Q: The target is a DUF3077 domain-containing protein from the Pseudomonas aeruginosa group: MKDITTSEYSFDTCGEASKRQLLLSVKQGIDALDALENAVFLIGSAKEPIFSAAMGEQPLEHNPAWLVHHALQTAEAVIYGVIAGMEDKKEGSK

The starting design is a 94-residue minibinder: DDDDDEADEAIEFLRDIVKALEEIFDGDDDDDEAIDVAKTLYSILEDSDEDEVLEEAKEELDDAIDSGDDPKIVAALVIFIAELLDVARELLRS

The predicted pose of the binder on its target:
């Protein structure tokens, strides 16, 4: 790969909204292709809870819904970290 | 120039992946926008049309859309998006 690594990207709002606290962050310096592989797994992990609800086997409520939400949110953050890393490299090492 | 153009295309692709995820995440909106974004990304990857896993995921999405079952559509869409990202990652590796 072109030596692209992630930039830091904070996510996962916690506590009182007025504090604007972000609990987690995508770590800077992770190989972009490895980070994207993880994002693929995270997105794919949502399949089973969604499919189970689609088949009427288990409702997508409470903890399963929260886990799907968190997995997709984390994948989103990872992709944003990769995008930011690509944008940093494009601007050069200024 | 050629390197900047490839980076711009990759960044735009990743931004559209995030957009599709955000439309799914909204939960109470029509899935049409997420589907449109994902199909646009599929067309961008036409040079990788030899990827049978991606083709199967697209066929399952089309079948789900034909069924009109929203939970089934979302499940198929999540997998289609994951595969789009995985194919893009493999192209970036090359």
């Amino acid at each position: 790969m072109k030596d692209i690594t992630t930039s830091e990207y904070s996510f996962d709002t916690c506590g009182e909204a007025s504090k604007r606290q972000l609990l987690l962050s995508v770590k800077q310096g992770i190989d972009a292709l490895d980070a994207l592989e993880n994002a693929v797994f995270l997105i794919g992990s949502a399949k089973e809870p969604i499919f189970s609800a689609a088949m009427g086997e288990q409702p997508l409520e409470h903890n399963p819904a929260w886990l799907v939400h968190h997995a997709l949110q984390t994948a989103e953050a990872v992709i944003y970290g990769v995008i930011a890393g690509m944008e940093d490299k494009k601007e050069g090492s200024k | 120039d050629d390197d900047d153009d490839e980076a711009d295309e990759a960044i735009e692709f990743l931004r559209d992946i995030v957009k599709a995820l955000e439309e799914i995440f909204d939960g109470d909106d029509d899935d049409d926008e997420a589907i449109d974004v994902a199909k646009t990304l599929y067309s961008i990857l036409e040079d990788s049309d030899e990827d049978e896993v991606l083709e199967e995921a697209k066929e399952e999405l089309d079948d789900a859309i034909d069924s009109g079952d929203d939970p089934k559509i979302v499940a198929a869409l999540v997998i289609f998006i994951a595969e789009l990202l995985d194919v893009a990652r493999e192209l970036l590796r090359s």

Where do they meet?

A: On a largely helical target surface, where hydrophobic Leu36, Val40, Ile43, Ile50, Ile79 and Ile83 lie among charged Glu37, Lys47, Glu76 and Glu87. The binder engages it with helices 1 and 4. All structures and binding changes here are computed, not measured. Each step makes replacements in the template, the best design so far.

Q: Do L21Y and R89H together improve binding?

A: No, predicted binding is worse, so the template stays. Binder Tyr21 touches target Ile43 as leucine does. In helix 4, His89 keeps arginine's contacts with target Leu36 and Glu37 and hydrogen-bonds to the Leu33 backbone. But the helix's other end loses touch with target Ala54, and neither replacement can be blamed alone.

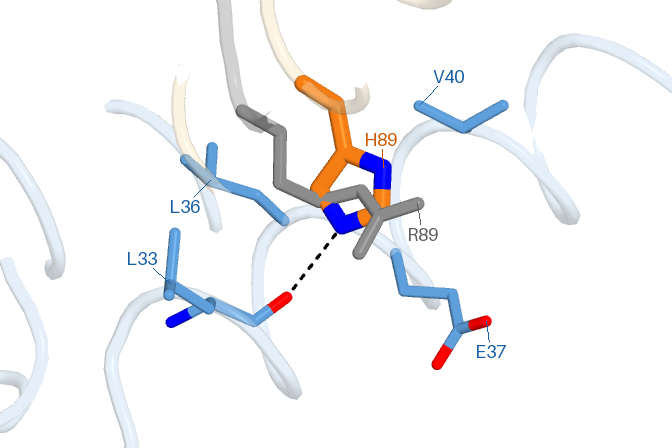
R89H beside target Leu33, Leu36, Glu37 and Val40, with the old side chain gray, the new one orange and target residues blue. Dashes in these pictures mark polar contacts in a single prediction; the text counts only contacts that most of the models share.

Q: Does the D8E and L21H variant show enhanced affinity?

A: No, predicted affinity is sharply diminished, and the pair is dropped. In the template, binder Asp8 forms a salt bridge with target Lys90, and Leu21 rests on target Ile43. The variant cannot be placed reliably. Polar histidine on a hydrophobic patch seems a likelier culprit than a longer acid, but that is inference.

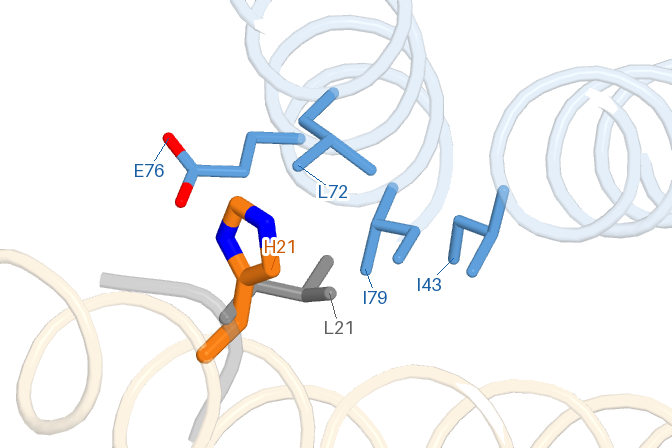
L21H with target Ile43, Leu72, Glu76 and Ile79.

Q: Would V18A with L92W leave the binder binding any differently?

A: Yes, more strongly in the prediction, and this becomes the template. In helix 1, Val18 touches target Glu76, Ile79 and Tyr80, whereas alanine keeps only Tyr80. Nearby, binder Ile17, Leu21 and Ile24 gain contacts with target Ile79, Ala75 and Leu72, respectively. Near the end of helix 4, Trp92 extends leucine's contact with target Met1 to Leu36. Less bulk may let helix 1 settle while the large ring covers more hydrophobic surface, though the credit cannot be divided.

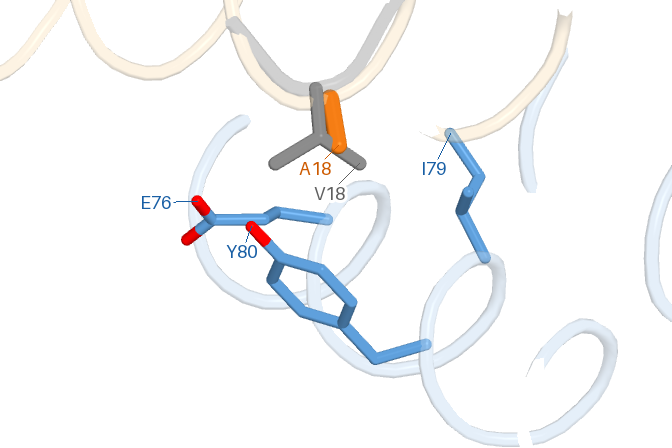
V18A with target Glu76, Ile79 and Tyr80.

Q: Excuse the basic question, but what does A10E do to affinity?

A: It leaves predicted affinity about the same and is not kept. Binder Ala10, in helix 1, only grazes target Met86. Glutamate lies against Met86 and Met1 and hydrogen-bonds to the Met1 backbone. The cost of stripping water from its charge may cancel those gains.

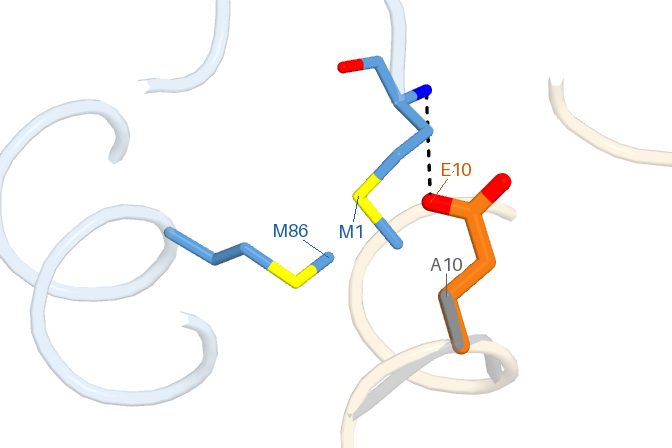
A10E with target Met1 and Met86.

Q: Is it true that P71K with R89I would leave binding unaffected?

A: No, predicted binding rises, and both enter the template. Early in helix 4, Lys71 reaches target Ala53 as well as proline's partner, Ala54. Ile89 keeps target Leu36 and Glu37 but gives up Leu33, which binder Trp92 picks up. Binder Arg93 gains salt bridges to target Asp34 and Glu37. A compact hydrophobic residue at 89 may make room for those neighbors, but its effect is not isolated.

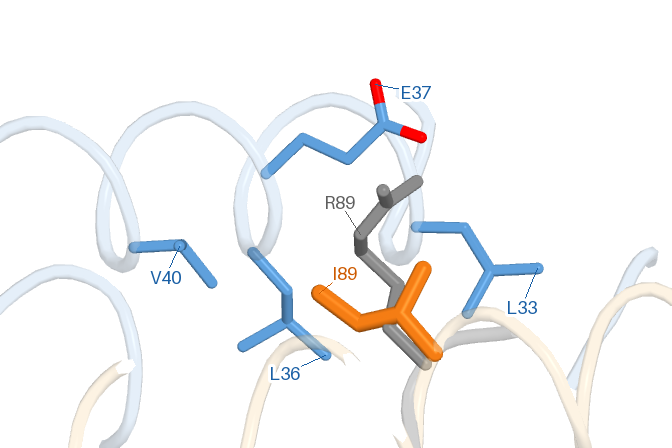
R89I with target Leu33, Leu36, Glu37 and Val40.

Q: Do D86S and I89M improve binding?

A: No, they are predicted to be roughly neutral, and the template stands. Binder Ser86 touches target Val40 just as aspartate does. The longer Met89 adds target Leu33, but binder Trp92 loses target Leu36 and Arg93 loses its bridge to target Asp34. It looks like an even trade.

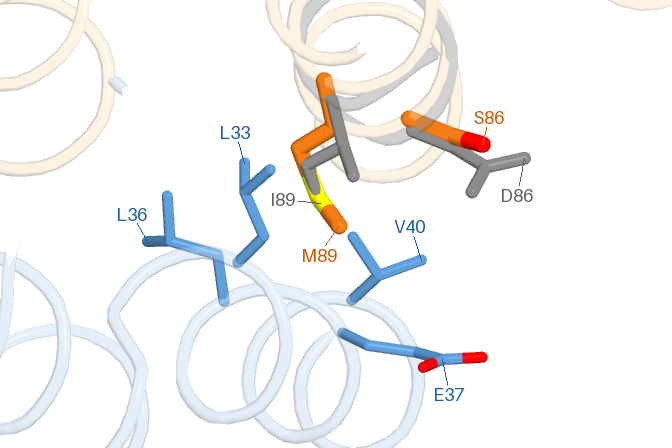
I89M and D86S with target Leu33, Leu36, Glu37 and Val40.

Q: Does the E22R and W92L variant show enhanced affinity?

A: No, computed affinity is diminished, so neither is kept. In helix 1, Arg22 turns a like-charge encounter with target Glu76 into a salt bridge, which looks helpful. But returning binder position 92 to leucine gives up target Leu33 and Leu36, leaving only Met1. Losing that hydrophobic cover plausibly outweighs the charge pair.

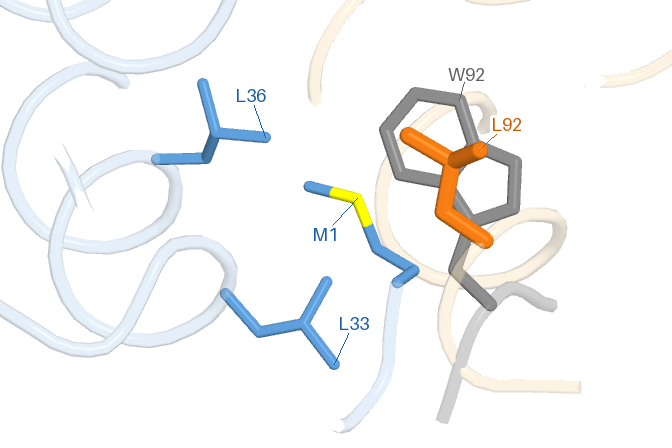
W92L with target Met1, Leu33 and Leu36.

Q: Would R15E with L85F change how the binder binds?

A: Yes, it is expected to bind more weakly, and both are discarded. Arg15, in helix 1, leans on target Ile83 and pairs with Glu87; glutamate loses both and puts like charges together. In helix 4, Phe85 spreads beyond leucine's partner, target Val40, to Leu36, Ala39, Ile43 and Ile79. The charge reversal looks costly, but this pair cannot separate the effects.

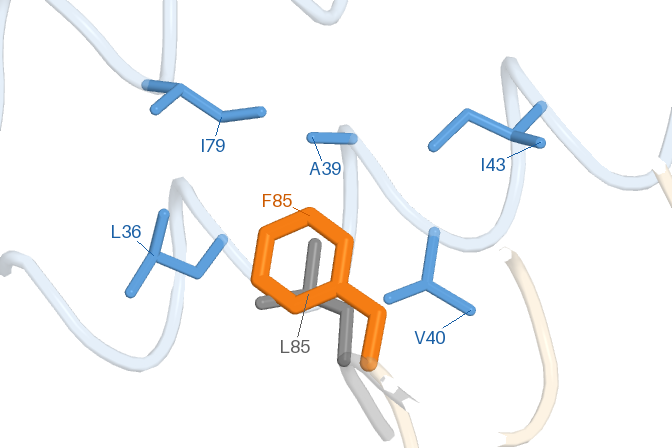
L85F with target Leu36, Ala39, Val40, Ile43 and Ile79.

Q: What does L21I do to affinity?

A: It reduces predicted affinity, so leucine stays. Binder Ile21 keeps target Ile43 but swaps Ala75 for Leu72, while binder Ile24 loses that same Leu72. Isoleucine is similarly hydrophobic but branches closer to the backbone, so shape probably matters here. That would also fit the losses with tyrosine and histidine, although those came with other replacements.

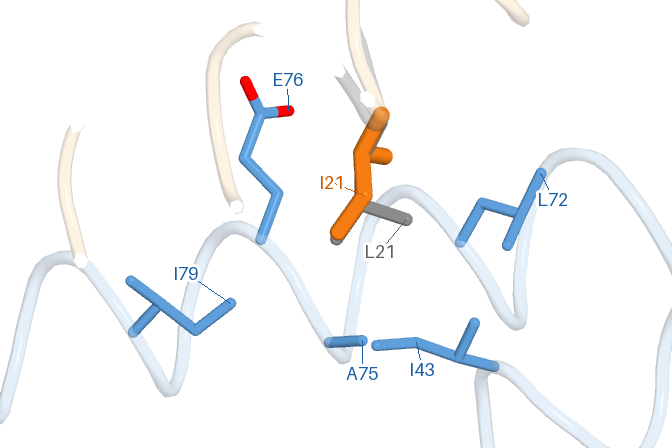
L21I with target Ile43, Leu72, Ala75, Glu76 and Ile79.

Q: Is it true that I11F with I24Y would leave binding unaffected?

A: No, predicted binding drops steeply, and the template is unchanged. These helix 1 isoleucines sit against the target, Ile11 on Met86 and Ile24 on Leu72. With both aromatic, no dependable binding arrangement emerges. The rings may be too bulky, but either or both could be responsible.

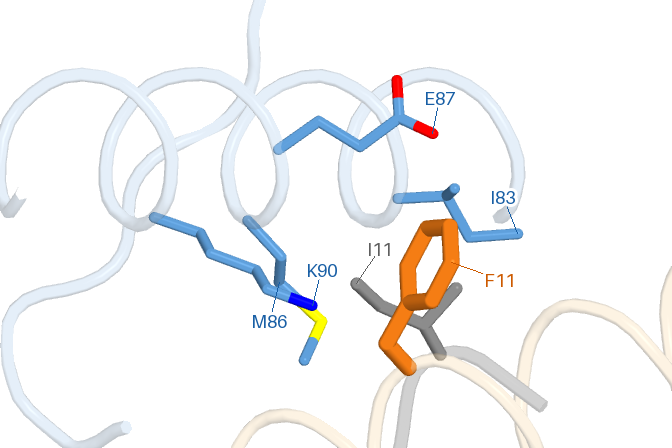
I11F with target Ile83, Met86, Glu87 and Lys90.

Q: Does L85F by itself improve binding?

A: No, it makes predicted binding worse and is left out. The ring again reaches from target Val40 to Leu36, Ala39, Ile43 and Ile79. Meanwhile, binder Leu21, Ile24 and Lys71 lose target Ala75, Leu72 and Ala53, respectively. It may act as a wedge, gaining local contact while lifting other parts away. So the earlier loss need not come from R15E alone.

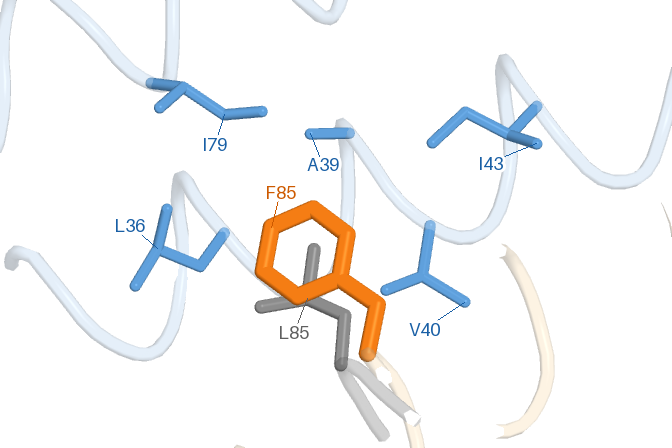
L85F with target Leu36, Ala39, Val40, Ile43 and Ile79.

Q: Does the F25Q and I79D variant show enhanced affinity?

A: No, modelled affinity is comparable, and the template stays. Binder Phe25, in helix 1, covers target His69, Leu72, Gln73 and Glu76; glutamine keeps Leu72 and hydrogen-bonds to Glu76. In helix 4, Asp79 adds a salt bridge to isoleucine's contact with target Lys47. Polar gains may offset the lost packing.

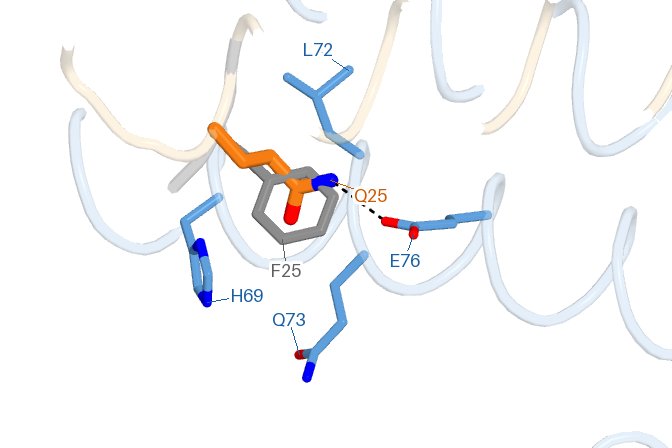
F25Q with target His69, Leu72, Gln73 and Glu76.

Q: Would A75I leave the binder binding any differently?

A: Yes, more weakly by prediction, so alanine remains. At this helix 4 position both residues touch target Ile50 and Phe51. The extra bulk finds no new partner, and binder Lys71 loses target Ala53, suggesting that isoleucine props the helix away.

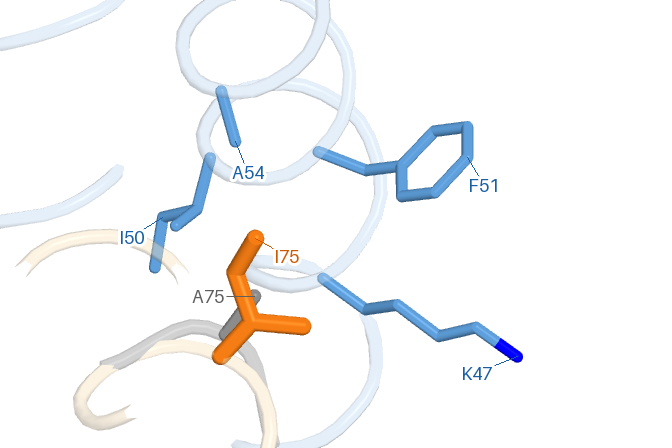
A75I with target Lys47, Ile50, Phe51 and Ala54.

Q: What do V78M and I89W do to affinity?

A: They reduce computed affinity and are not carried forward. Both enlarge helix 4 side chains. Met78 extends from target Ile43 to Ile50 and Leu72, and Trp89 adds target Leu33, including a backbone hydrogen bond. Yet binder Leu21, Ile24 and Lys71 lose the same partners as with L85F alone, so crowding is again a plausible cause.

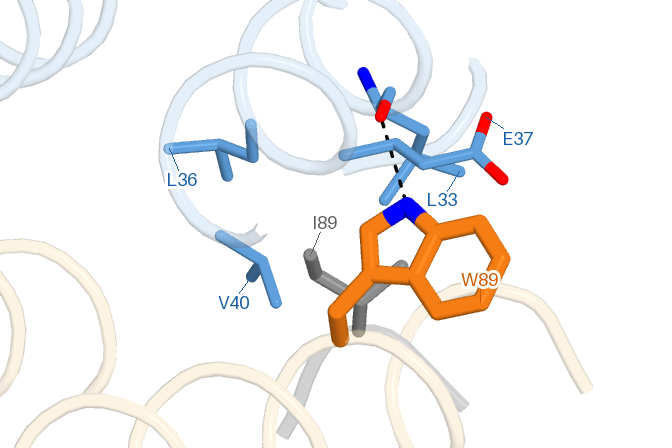
I89W with target Leu33, Leu36, Glu37 and Val40.

Q: Is it true that A82Q would leave binding unaffected?

A: No, binding is predicted to rise, making this the new template. Binder Ala82, midway along helix 4, touches only target Ile43. Glutamine keeps that contact, lies along target Val40 and Lys47, and hydrogen-bonds to both the Val40 backbone and Lys47. A slender side chain with an amide tip seems to suit this mixed surface, enough to outweigh contacts lost with target Ile50 and Ala53.

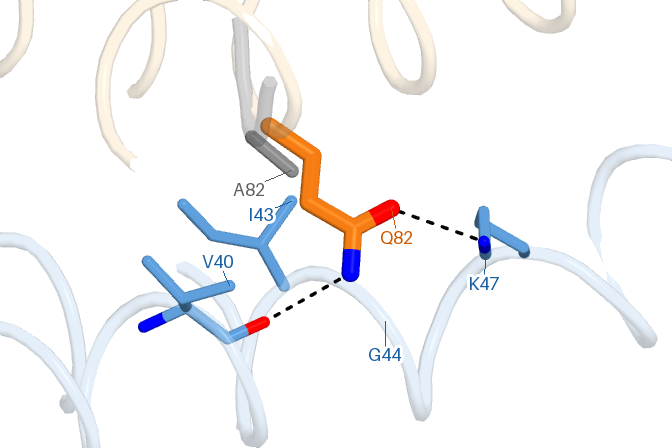
A82Q with target Val40, Ile43, Gly44 and Lys47.

Q: Does E60L improve binding?

A: No, it is roughly neutral in the prediction and is not adopted. Binder position 60, in helix 3, makes no lasting target contact as glutamate or leucine, so little change is unsurprising.

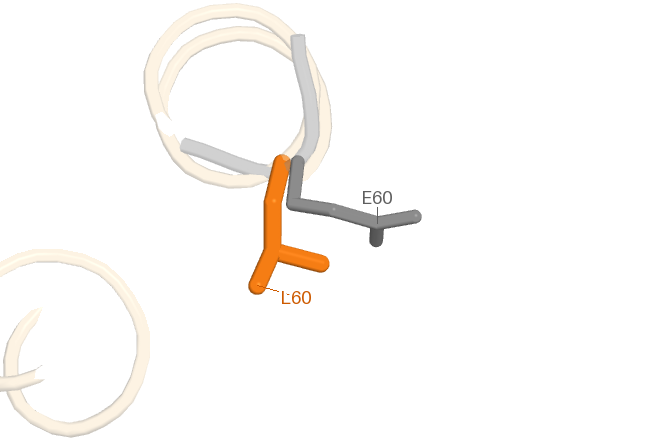
E60L, with no target residue close enough to draw.

Q: Does the D3K and I79F variant show enhanced affinity?

A: No, predicted affinity is diminished, so the template holds. Binder position 3, early in helix 1, has no steady target partner either way, and Phe79 meets target Lys47 just as isoleucine does. The contacts do not explain this loss.

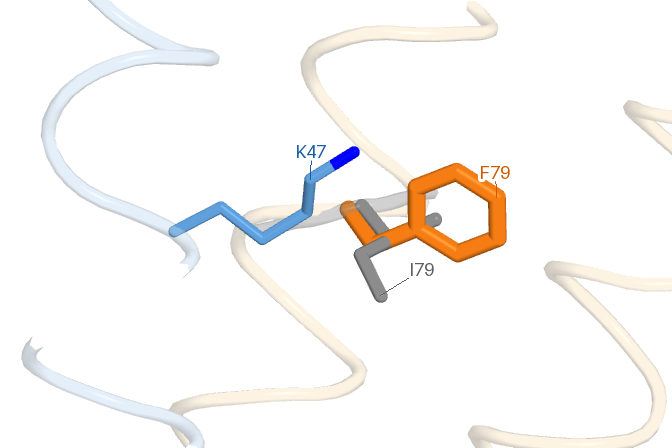
I79F with target Lys47.

Q: Would D86K leave the binder binding any differently?

A: No, essentially no differently by prediction, and aspartate stays. Either residue at this helix 4 position touches target Val40 without forming a salt bridge, so charge seems to matter little here.

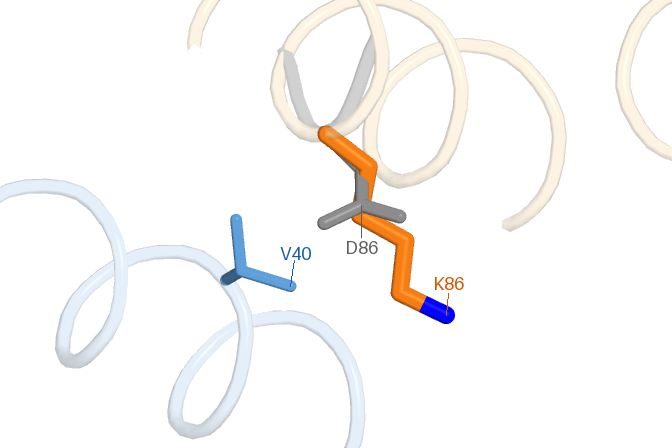
D86K with target Val40.

Q: Which design comes out best?

A: The one carrying V18A, P71K, A82Q, R89I and L92W, predicted to bind far better than the start, with a confidently modelled interface: DDDDDEADEAIEFLRDIAKALEEIFDGDDDDDEAIDVAKTLYSILEDSDEDEVLEEAKEELDDAIDSGDDKKIVAALVIFIQELLDVAIELWRS

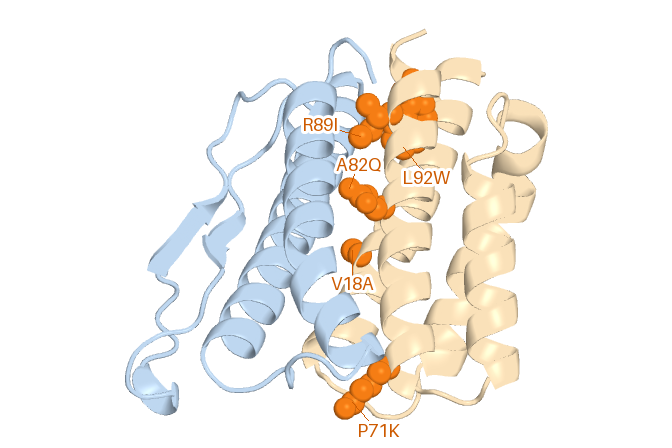
The final complex, with the target pale blue, the binder pale orange and side chains that differ from the start as orange spheres.

Q: What does this target want from a binder?

A: On helix 1, the predictions favor aliphatic residues at 11, 14, 17, 21 and 24, against target Met86, Ile83, Ile79, Ile43 and Leu72, with leucine specifically at 21. The best design also has a small Ala18, and Asp8 and Arg15 paired with target Lys90 and Glu87.

On helix 4, they favor glutamine at 82, hydrogen-bonding to target Val40 and Lys47, alanine at 75 and leucine at 85. Trp92 covers target Met1, Leu33 and Leu36, beside a medium-sized hydrophobic residue at 89 and Arg93 bridging to target Asp34 and Glu37. Lys71, like Ala18, Ile89 and Trp92, earns its place only as part of a pair. Positions 10, 60 and 86 appear tolerant.

The predictions disfavor extra bulk at 75 and 85 and, in combination, at 11 and 24 or at 78 and 89. A side chain that touches more of this target can still lower predicted affinity, apparently by unseating the rest of the interface.